Researcher: The target is bacterial selenium-dependent molybdenum hydroxylase 1, possibly a single domain of it: MIRFKLDGAPREYAGDPGGSLLRWLRDEAGVTGVKDGCSPQAACGCCTVEVGGKAVLSCVTSMSQVAGKDVATLESIPAPA

The starting antibody Fv, numbered sequentially along each chain, is: VH: EVQLVESGGGLVQPGGSLRLSCAASGFTISKYDMHWVRQAPGKGLEWVSAILSKGGPTYYADSVKGRFTISRDNSKNTLYLQMNSLRAEDTAVYYCAREDRKSDSLGTYFLVWGQGTLVTVSS VL: DIQMTQSPSSLSASVGDRVTITCQASQDLTDTLNWYQQKPGKAPKLLIYDANKLHTGVPSRFSGSGSGTDFTFTISSLQPEDIATYYCQQSVMTPYTFGQGTKVEIK

Co-folded model of the target and the binder:
Amino acid sequence: MIRFKLDGAPREYAGDPGGSLLRWLRDEAGVTGVKDGCSPQAACGCCTVEVGGKAVLSCVTSMSQVAGKDVATLESIPAPA
Amino acid sequence: EVQLVESGGGLVQPGGSLRLSCAASGFTISKYDMHWVRQAPGKGLEWVSAILSKGGPTYYADSVKGRFTISRDNSKNTLYLQMNSLRAEDTAVYYCAREDRKSDSLGTYFLVWGQGTLVTVSS
Amino acid sequence: DIQMTQSPSSLSASVGDRVTITCQASQDLTDTLNWYQQKPGKAPKLLIYDANKLHTGVPSRFSGSGSGTDFTFTISSLQPEDIATYYCQQSVMTPYTFGQGTKVEIK
């Protein structure tokens, strides 16, 4: 079990610590704004989120890496202007 | 008053089994994540197992996985730890603990603990 | 698994002394770290949660600081009743892990 925040809200993950953040966001959290289309190459940034205030590629991020941190998606990140 | 009371500890030979009970009063056990934490004599605290309130998933330390089973009976407001294939290194005081959280916090902590029950595994 | 390394393993100080205990986590916890006090023969007692927040009823001489991987627990003026073993603990990922403990004694 891993505890973290998604867009400021506490969440718990019950699966494999090596599980994919992208897969969890799409399949469990219903965050469909992130795409697998550039995994593992990550060329288009479509799987980018913030973890602990740092930009990461969710397609290559494990669930154990988000423990204790805030995952911020595009929906919660303020748009420029 | 919120209280946890463990029972079922004792002396057992290696390879034996014991079932620990943790009776809760003053709160509803099914609303909280519940845990077992142990402490070998003269040693530090070691987390053993958890059962989550939501959905009831269970988790175990690698040292007990496959041998210990955490469970709860909501009608009796009681948490259990079934310990099988006991080893000398399982000798410890076993605490049950209620996991609590502030609503504005990600982190959790063990706020309510029982008094502990001693399990001695000796040949 | 998240490893918690506490230092020192024991210390001896005089009444009124400032006591400092450190805890290092094997990965970034942000501020999600607890400190417990345990007296002989008793269950642990929560003192501090979220690295620096004092639990209700805990004396103000106890404090915590730090974030990320490095955390500090301080007793500003050691009292005789503070003789105990102190543990840091993370609860963000199972298995939950404790530091090995710091035994505090009076000289």

Modeller: The structures of the complex are modelled, and every binding outcome is a prediction rather than a measurement.

Researcher: The first step is heavy G107A, in CDR-H3. What does it do?

Modeller: The glycine has no lasting contact with the target. With alanine, predicted binding is stronger, and this becomes the current lead. Alanine makes no lasting contact either, but neighbouring heavy T108 gains a hydrogen bond to target R3. Replacing a flexible glycine may steady the loop in a useful shape.

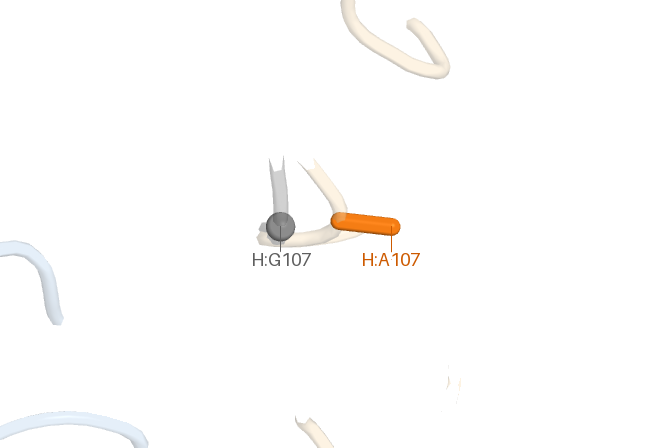
Heavy G107A, with the old side chain gray and the new one orange; target residues, blue in close-ups, are too distant to appear here. Only one of the repeated predictions is pictured each time, with dashes for its possible hydrogen bonds; the text follows the consensus of the predictions, so the two can differ.

Researcher: What about light D28F, in CDR-L1?

Modeller: The aspartate rests against target K69. Computed binding goes down with this replacement, so aspartate stays. Phenylalanine also lies against that lysine, but it lacks the negative charge that probably suits a positive neighbour.

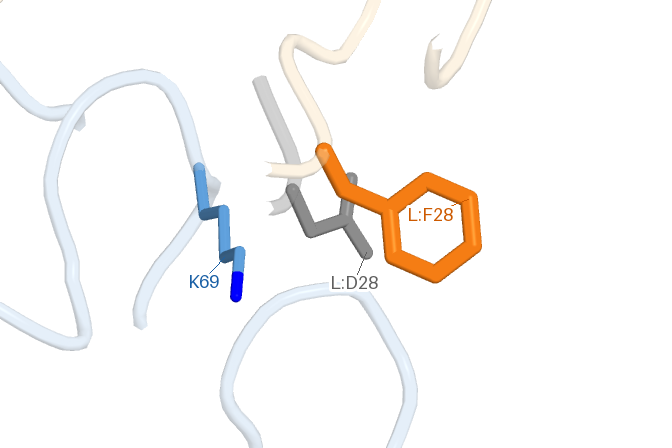
Light D28F beside target K69.

Researcher: How does heavy L106Y fare?

Modeller: This CDR-H3 leucine nestles against target R3, F4, K5, P10 and G68. The modelled interaction gets weaker, and leucine is retained. Tyrosine lies against target K5, K69 and D70 and hydrogen bonds to D70. The larger ring seems to settle elsewhere, where its new contacts do not repay those it gives up.

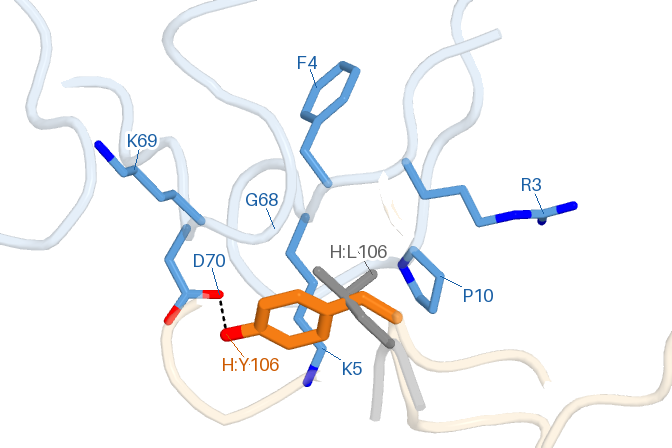
Heavy L106Y among target R3, F4, K5, P10, G68, K69 and D70.

Researcher: And light M93E, in CDR-L3?

Modeller: Methionine sits against target I2, S64 and A67. Predicted binding is weaker with glutamate, so the current lead stands. Glutamate only grazes those residues and target M1, while light Q27 loses its hydrogen bond to the backbone of target S64. A charged group is probably a poor match for this largely nonpolar patch.

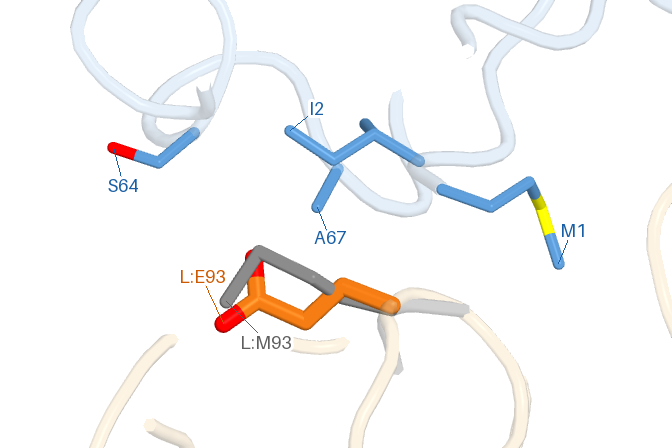
Light M93E with target M1, I2, S64 and A67.

Researcher: What happens with light S91T?

Modeller: The serine hydrogen bonds to target R3 through its own backbone. Computed binding goes up, and the replacement joins heavy G107A in the current lead. Threonine makes the same bond, so the contacts do not explain the gain. Its extra methyl group might help hold CDR-L3 in place.

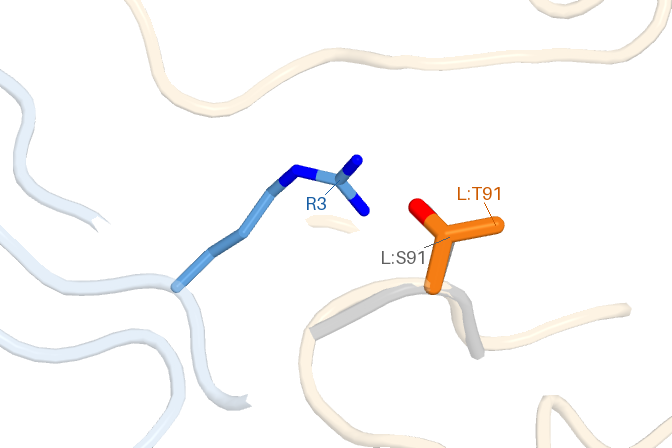
Light S91T next to target R3.

Researcher: Back in CDR-H3, what comes of heavy S105A?

Modeller: Serine just brushes target K5 and P10. Here the modelled interaction gets weaker, and the replacement is dropped. Alanine keeps only a faint touch on target P10, and heavy L106 no longer rests against that proline. The serine may help position the leucine beside it.

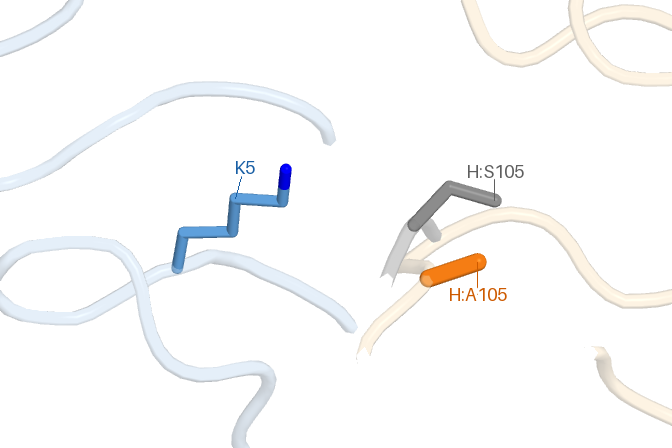
Heavy S105A near target K5.

Researcher: What does heavy Y59F do in CDR-H2?

Modeller: The tyrosine lies against target M1. Predicted binding is about the same, so the current lead keeps tyrosine. Phenylalanine contacts target M1 and A14, and heavy P57 also reaches A14, but light T94 loses its close fit against M1. These shifts may cancel out, and the hydroxyl appears dispensable.

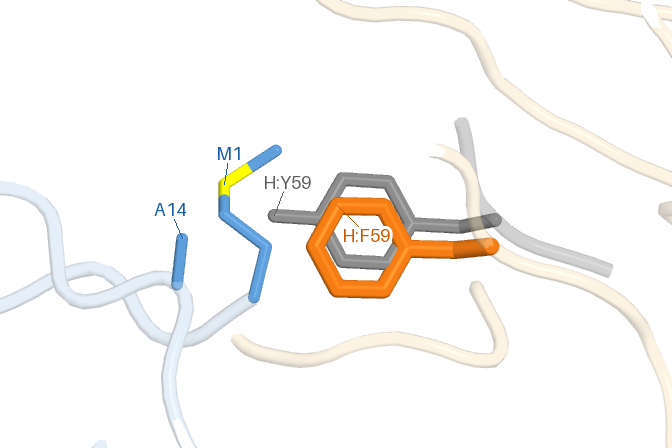
Heavy Y59F with target M1 and A14.

Researcher: How about light T30Y?

Modeller: Threonine hydrogen bonds to the backbone of target G68. Computed binding goes down sharply, so threonine stays. Tyrosine loses the bond and only skims target G68 and K69. The missing bond may contribute, but so may the difficulty of fitting a large ring beside this target loop.

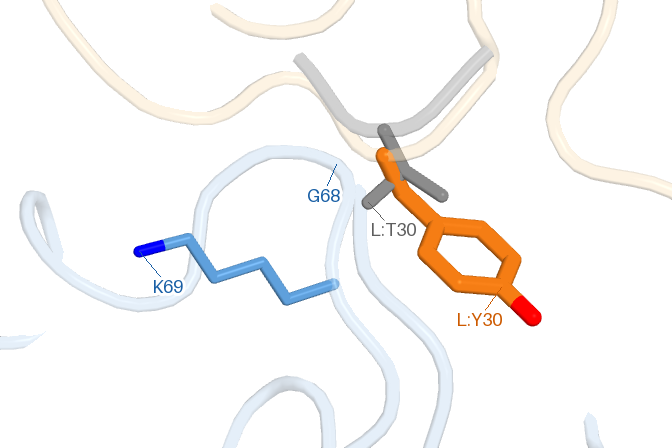
Light T30Y beside target G68 and K69.

Researcher: The next step is heavy L106F. How does it compare?

Modeller: Leucine again starts against target R3, F4, K5, P10 and G68. Predicted binding is weaker, and the current lead is unchanged. Phenylalanine keeps these contacts except for P10. Taken with tyrosine, this suggests that a branched aliphatic side chain fits the surface better than a flat ring.

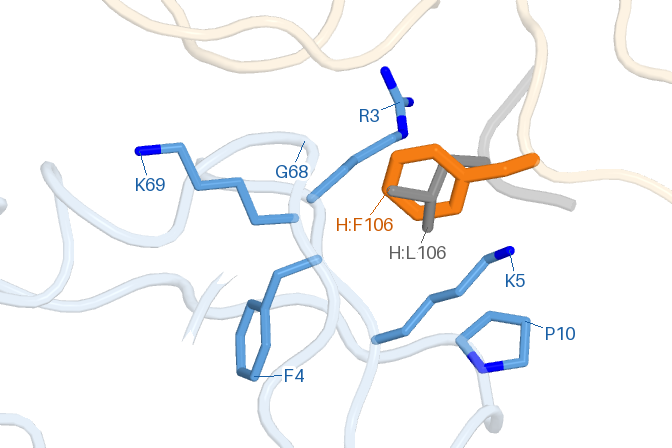
Heavy L106F among target R3, F4, K5, P10, G68 and K69.

Researcher: What follows from light L29G?

Modeller: This leucine has only a glancing contact with target G68. The modelled interaction gets stronger, so glycine enters the current lead. It lightly touches target A67, G68 and K69. Light D28 now forms a salt bridge with target K69 instead of simply leaning on it, while light T30 loses its bond to the target G68 backbone. Glycine probably lets CDR-L1 adjust so that the charges pair, a trade that appears worth the hydrogen bond.

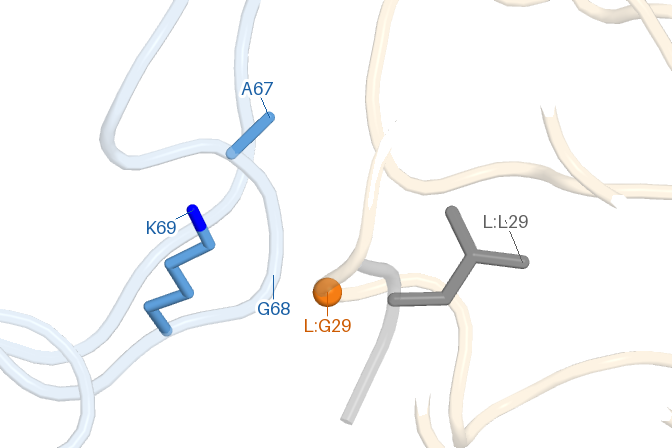
Light L29G with target A67, G68 and K69.

Researcher: And light G29I, at that same position?

Modeller: Glycine is in faint contact with target A67, G68 and K69. With isoleucine, predicted binding is much weaker, and glycine is kept. Isoleucine brushes target A67 and G68. The light T30 hydrogen bond returns, and light D28 goes back to resting on target K69 without a salt bridge. Like leucine, this bulky side chain seems to hold the loop in a shape that hinders the charge pair.

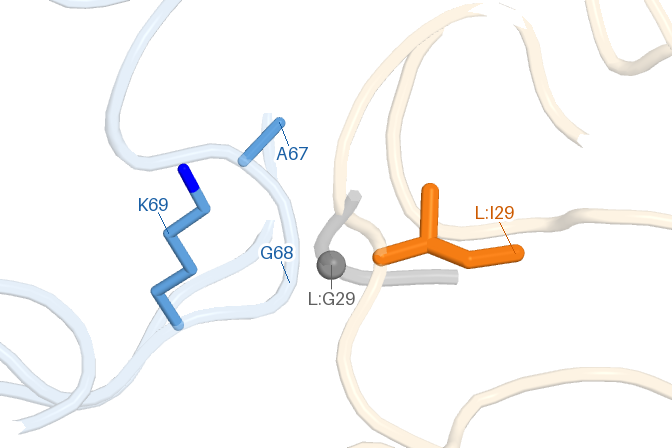
Light G29I near target A67, G68 and K69.

Researcher: What is the effect of heavy L106S?

Modeller: Leucine spans target R3, F4, K5, P10 and G68. Computed binding goes down a long way, so it stays. Serine merely grazes target K5 and P10. The salt bridge from light D28 disappears, and light Y96 no longer lies against target M1, although heavy L52 now does and heavy D33 is no longer close to the like-charged target E12. Serine is probably too small and polar for a site where both rings also seem to fit less well than leucine.

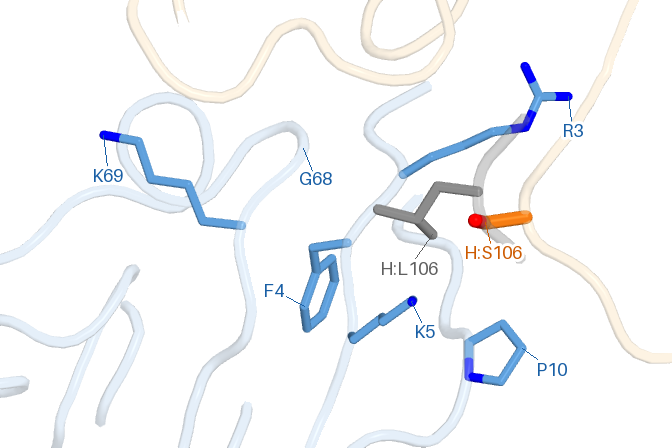
Heavy L106S among target R3, F4, K5, P10, G68 and K69.

Researcher: How does light Y96V turn out?

Modeller: The tyrosine leans on target M1 and hydrogen bonds to target R3. The modelled interaction is essentially unchanged, and the current lead retains tyrosine. Valine has no persistent contact with the target, so the contacts do not explain this tolerance. The tyrosine's interactions may bring little net benefit.

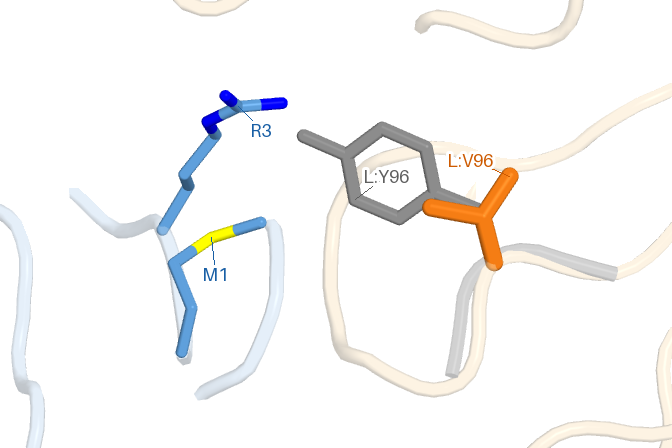
Light Y96V with target M1 and R3.

Researcher: What about light D31R?

Modeller: The aspartate makes no regular contact with the target. Predicted binding is far weaker with arginine, which is not carried forward. It just reaches target G68, and the salt bridge between light D28 and target K69 is lost. Swapping a negative charge for a positive one near that pair plausibly disrupts it.

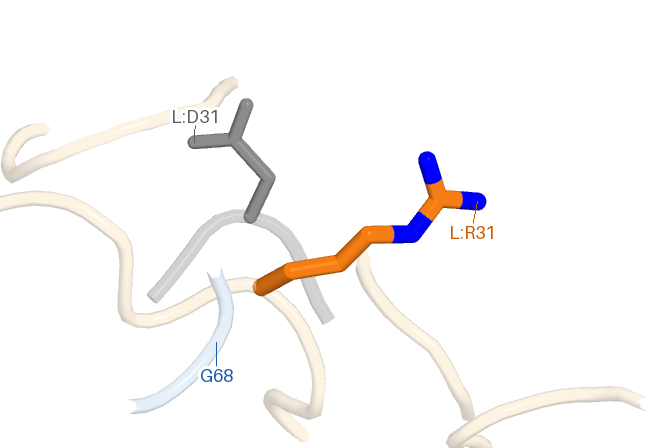
Light D31R near target G68.

Researcher: And heavy D104Q?

Modeller: Aspartate skims target K5 and P10. Computed binding holds roughly level, leaving the current lead as it is. Glutamine touches the same residues just as lightly, which suggests that the charge matters little at this edge of the interface.

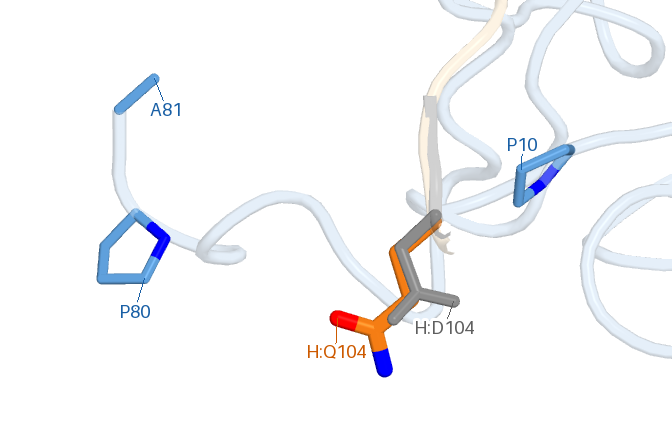
Heavy D104Q with target P10, P80 and A81.

Researcher: What does light V92T bring?

Modeller: Valine's backbone hydrogen bonds to that of target R3, and the residue fits against target A67 and G68. The modelled interaction gets much weaker, so valine remains. Threonine preserves the backbone bond and the A67 contact but loses G68. The two side chains are similar in shape, so the likely cost is putting a hydroxyl where a methyl group fits snugly.

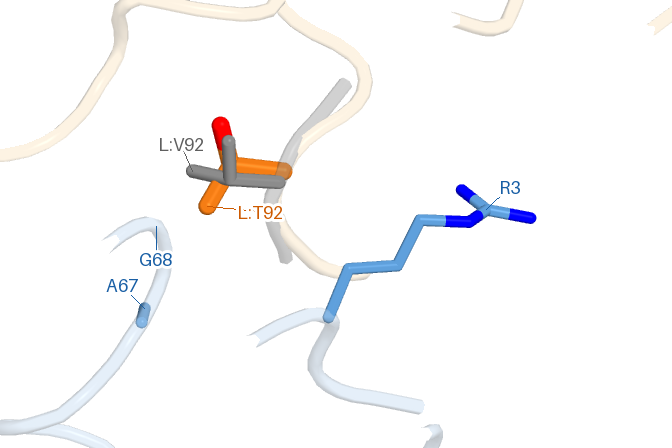
Light V92T beside target R3, A67 and G68.

Researcher: How does light T91D compare with the current lead?

Modeller: Threonine's backbone hydrogen bonds to target R3. Computed binding goes down, and threonine is kept. Aspartate holds that bond, but light T94 and Y96 both lose their close fit against target M1. Despite the nearby arginine, a charge here may unsettle CDR-L3, which seems to favor threonine over both serine and aspartate.

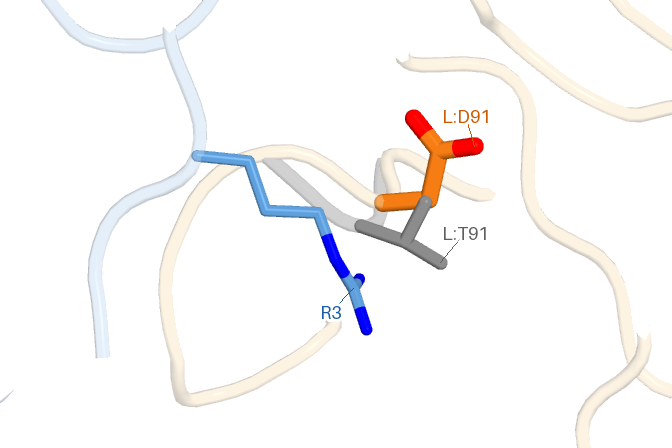
Light T91D next to target R3.

Researcher: Which design comes out best overall?

Modeller: The one carrying heavy G107A + light S91T + light L29G. Its predicted binding is much stronger than that of the starting design, and its interface is modelled with confidence. Its sequence is: VH: EVQLVESGGGLVQPGGSLRLSCAASGFTISKYDMHWVRQAPGKGLEWVSAILSKGGPTYYADSVKGRFTISRDNSKNTLYLQMNSLRAEDTAVYYCAREDRKSDSLATYFLVWGQGTLVTVSS VL: DIQMTQSPSSLSASVGDRVTITCQASQDGTDTLNWYQQKPGKAPKLLIYDANKLHTGVPSRFSGSGSGTDFTFTISSLQPEDIATYYCQQTVMTPYTFGQGTKVEIK

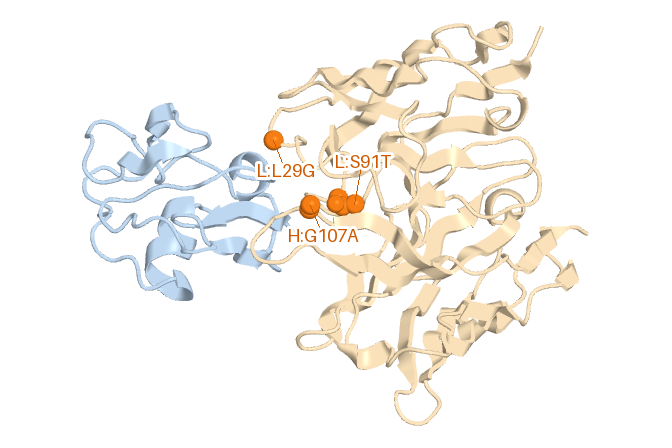
The whole final complex, with the target pale blue, the binder pale orange and the replacements heavy G107A + light S91T + light L29G as orange spheres.

Researcher: So what does this target want from a binder?

Modeller: The predictions favor a binder that holds both the target's N-terminal stretch and its loop from A67 to K69. Target R3 is central, forming salt bridges with heavy D33 and E99 and hydrogen bonds with the backbones of light T91 and V92. Light T94 bonds to the backbone of target M1, and heavy R101 pairs with target E12. The charged heavy residues just named and light T94 are never replaced, so their importance is inferred from contacts alone.

The clearest preferences are for well-fitted nonpolar side chains: leucine at heavy 106, valine at light 92 and methionine at light 93. Near target K69, the predictions favor aspartate at light 28 and 31, glycine at light 29 and threonine at light 30. Alanine at heavy 107 and threonine at light 91 help without adding contacts of their own, probably by shaping their loops.

The changes to avoid are rings or serine at heavy 106, polar replacements at light 92 and 93, and aspartate at light 91. In CDR-L1, predicted binding also suffers from bulky side chains at light 28, 29 or 30 and from arginine at light 31. Heavy 59, heavy 104 and light 96 look more forgiving, though each is judged on a single replacement.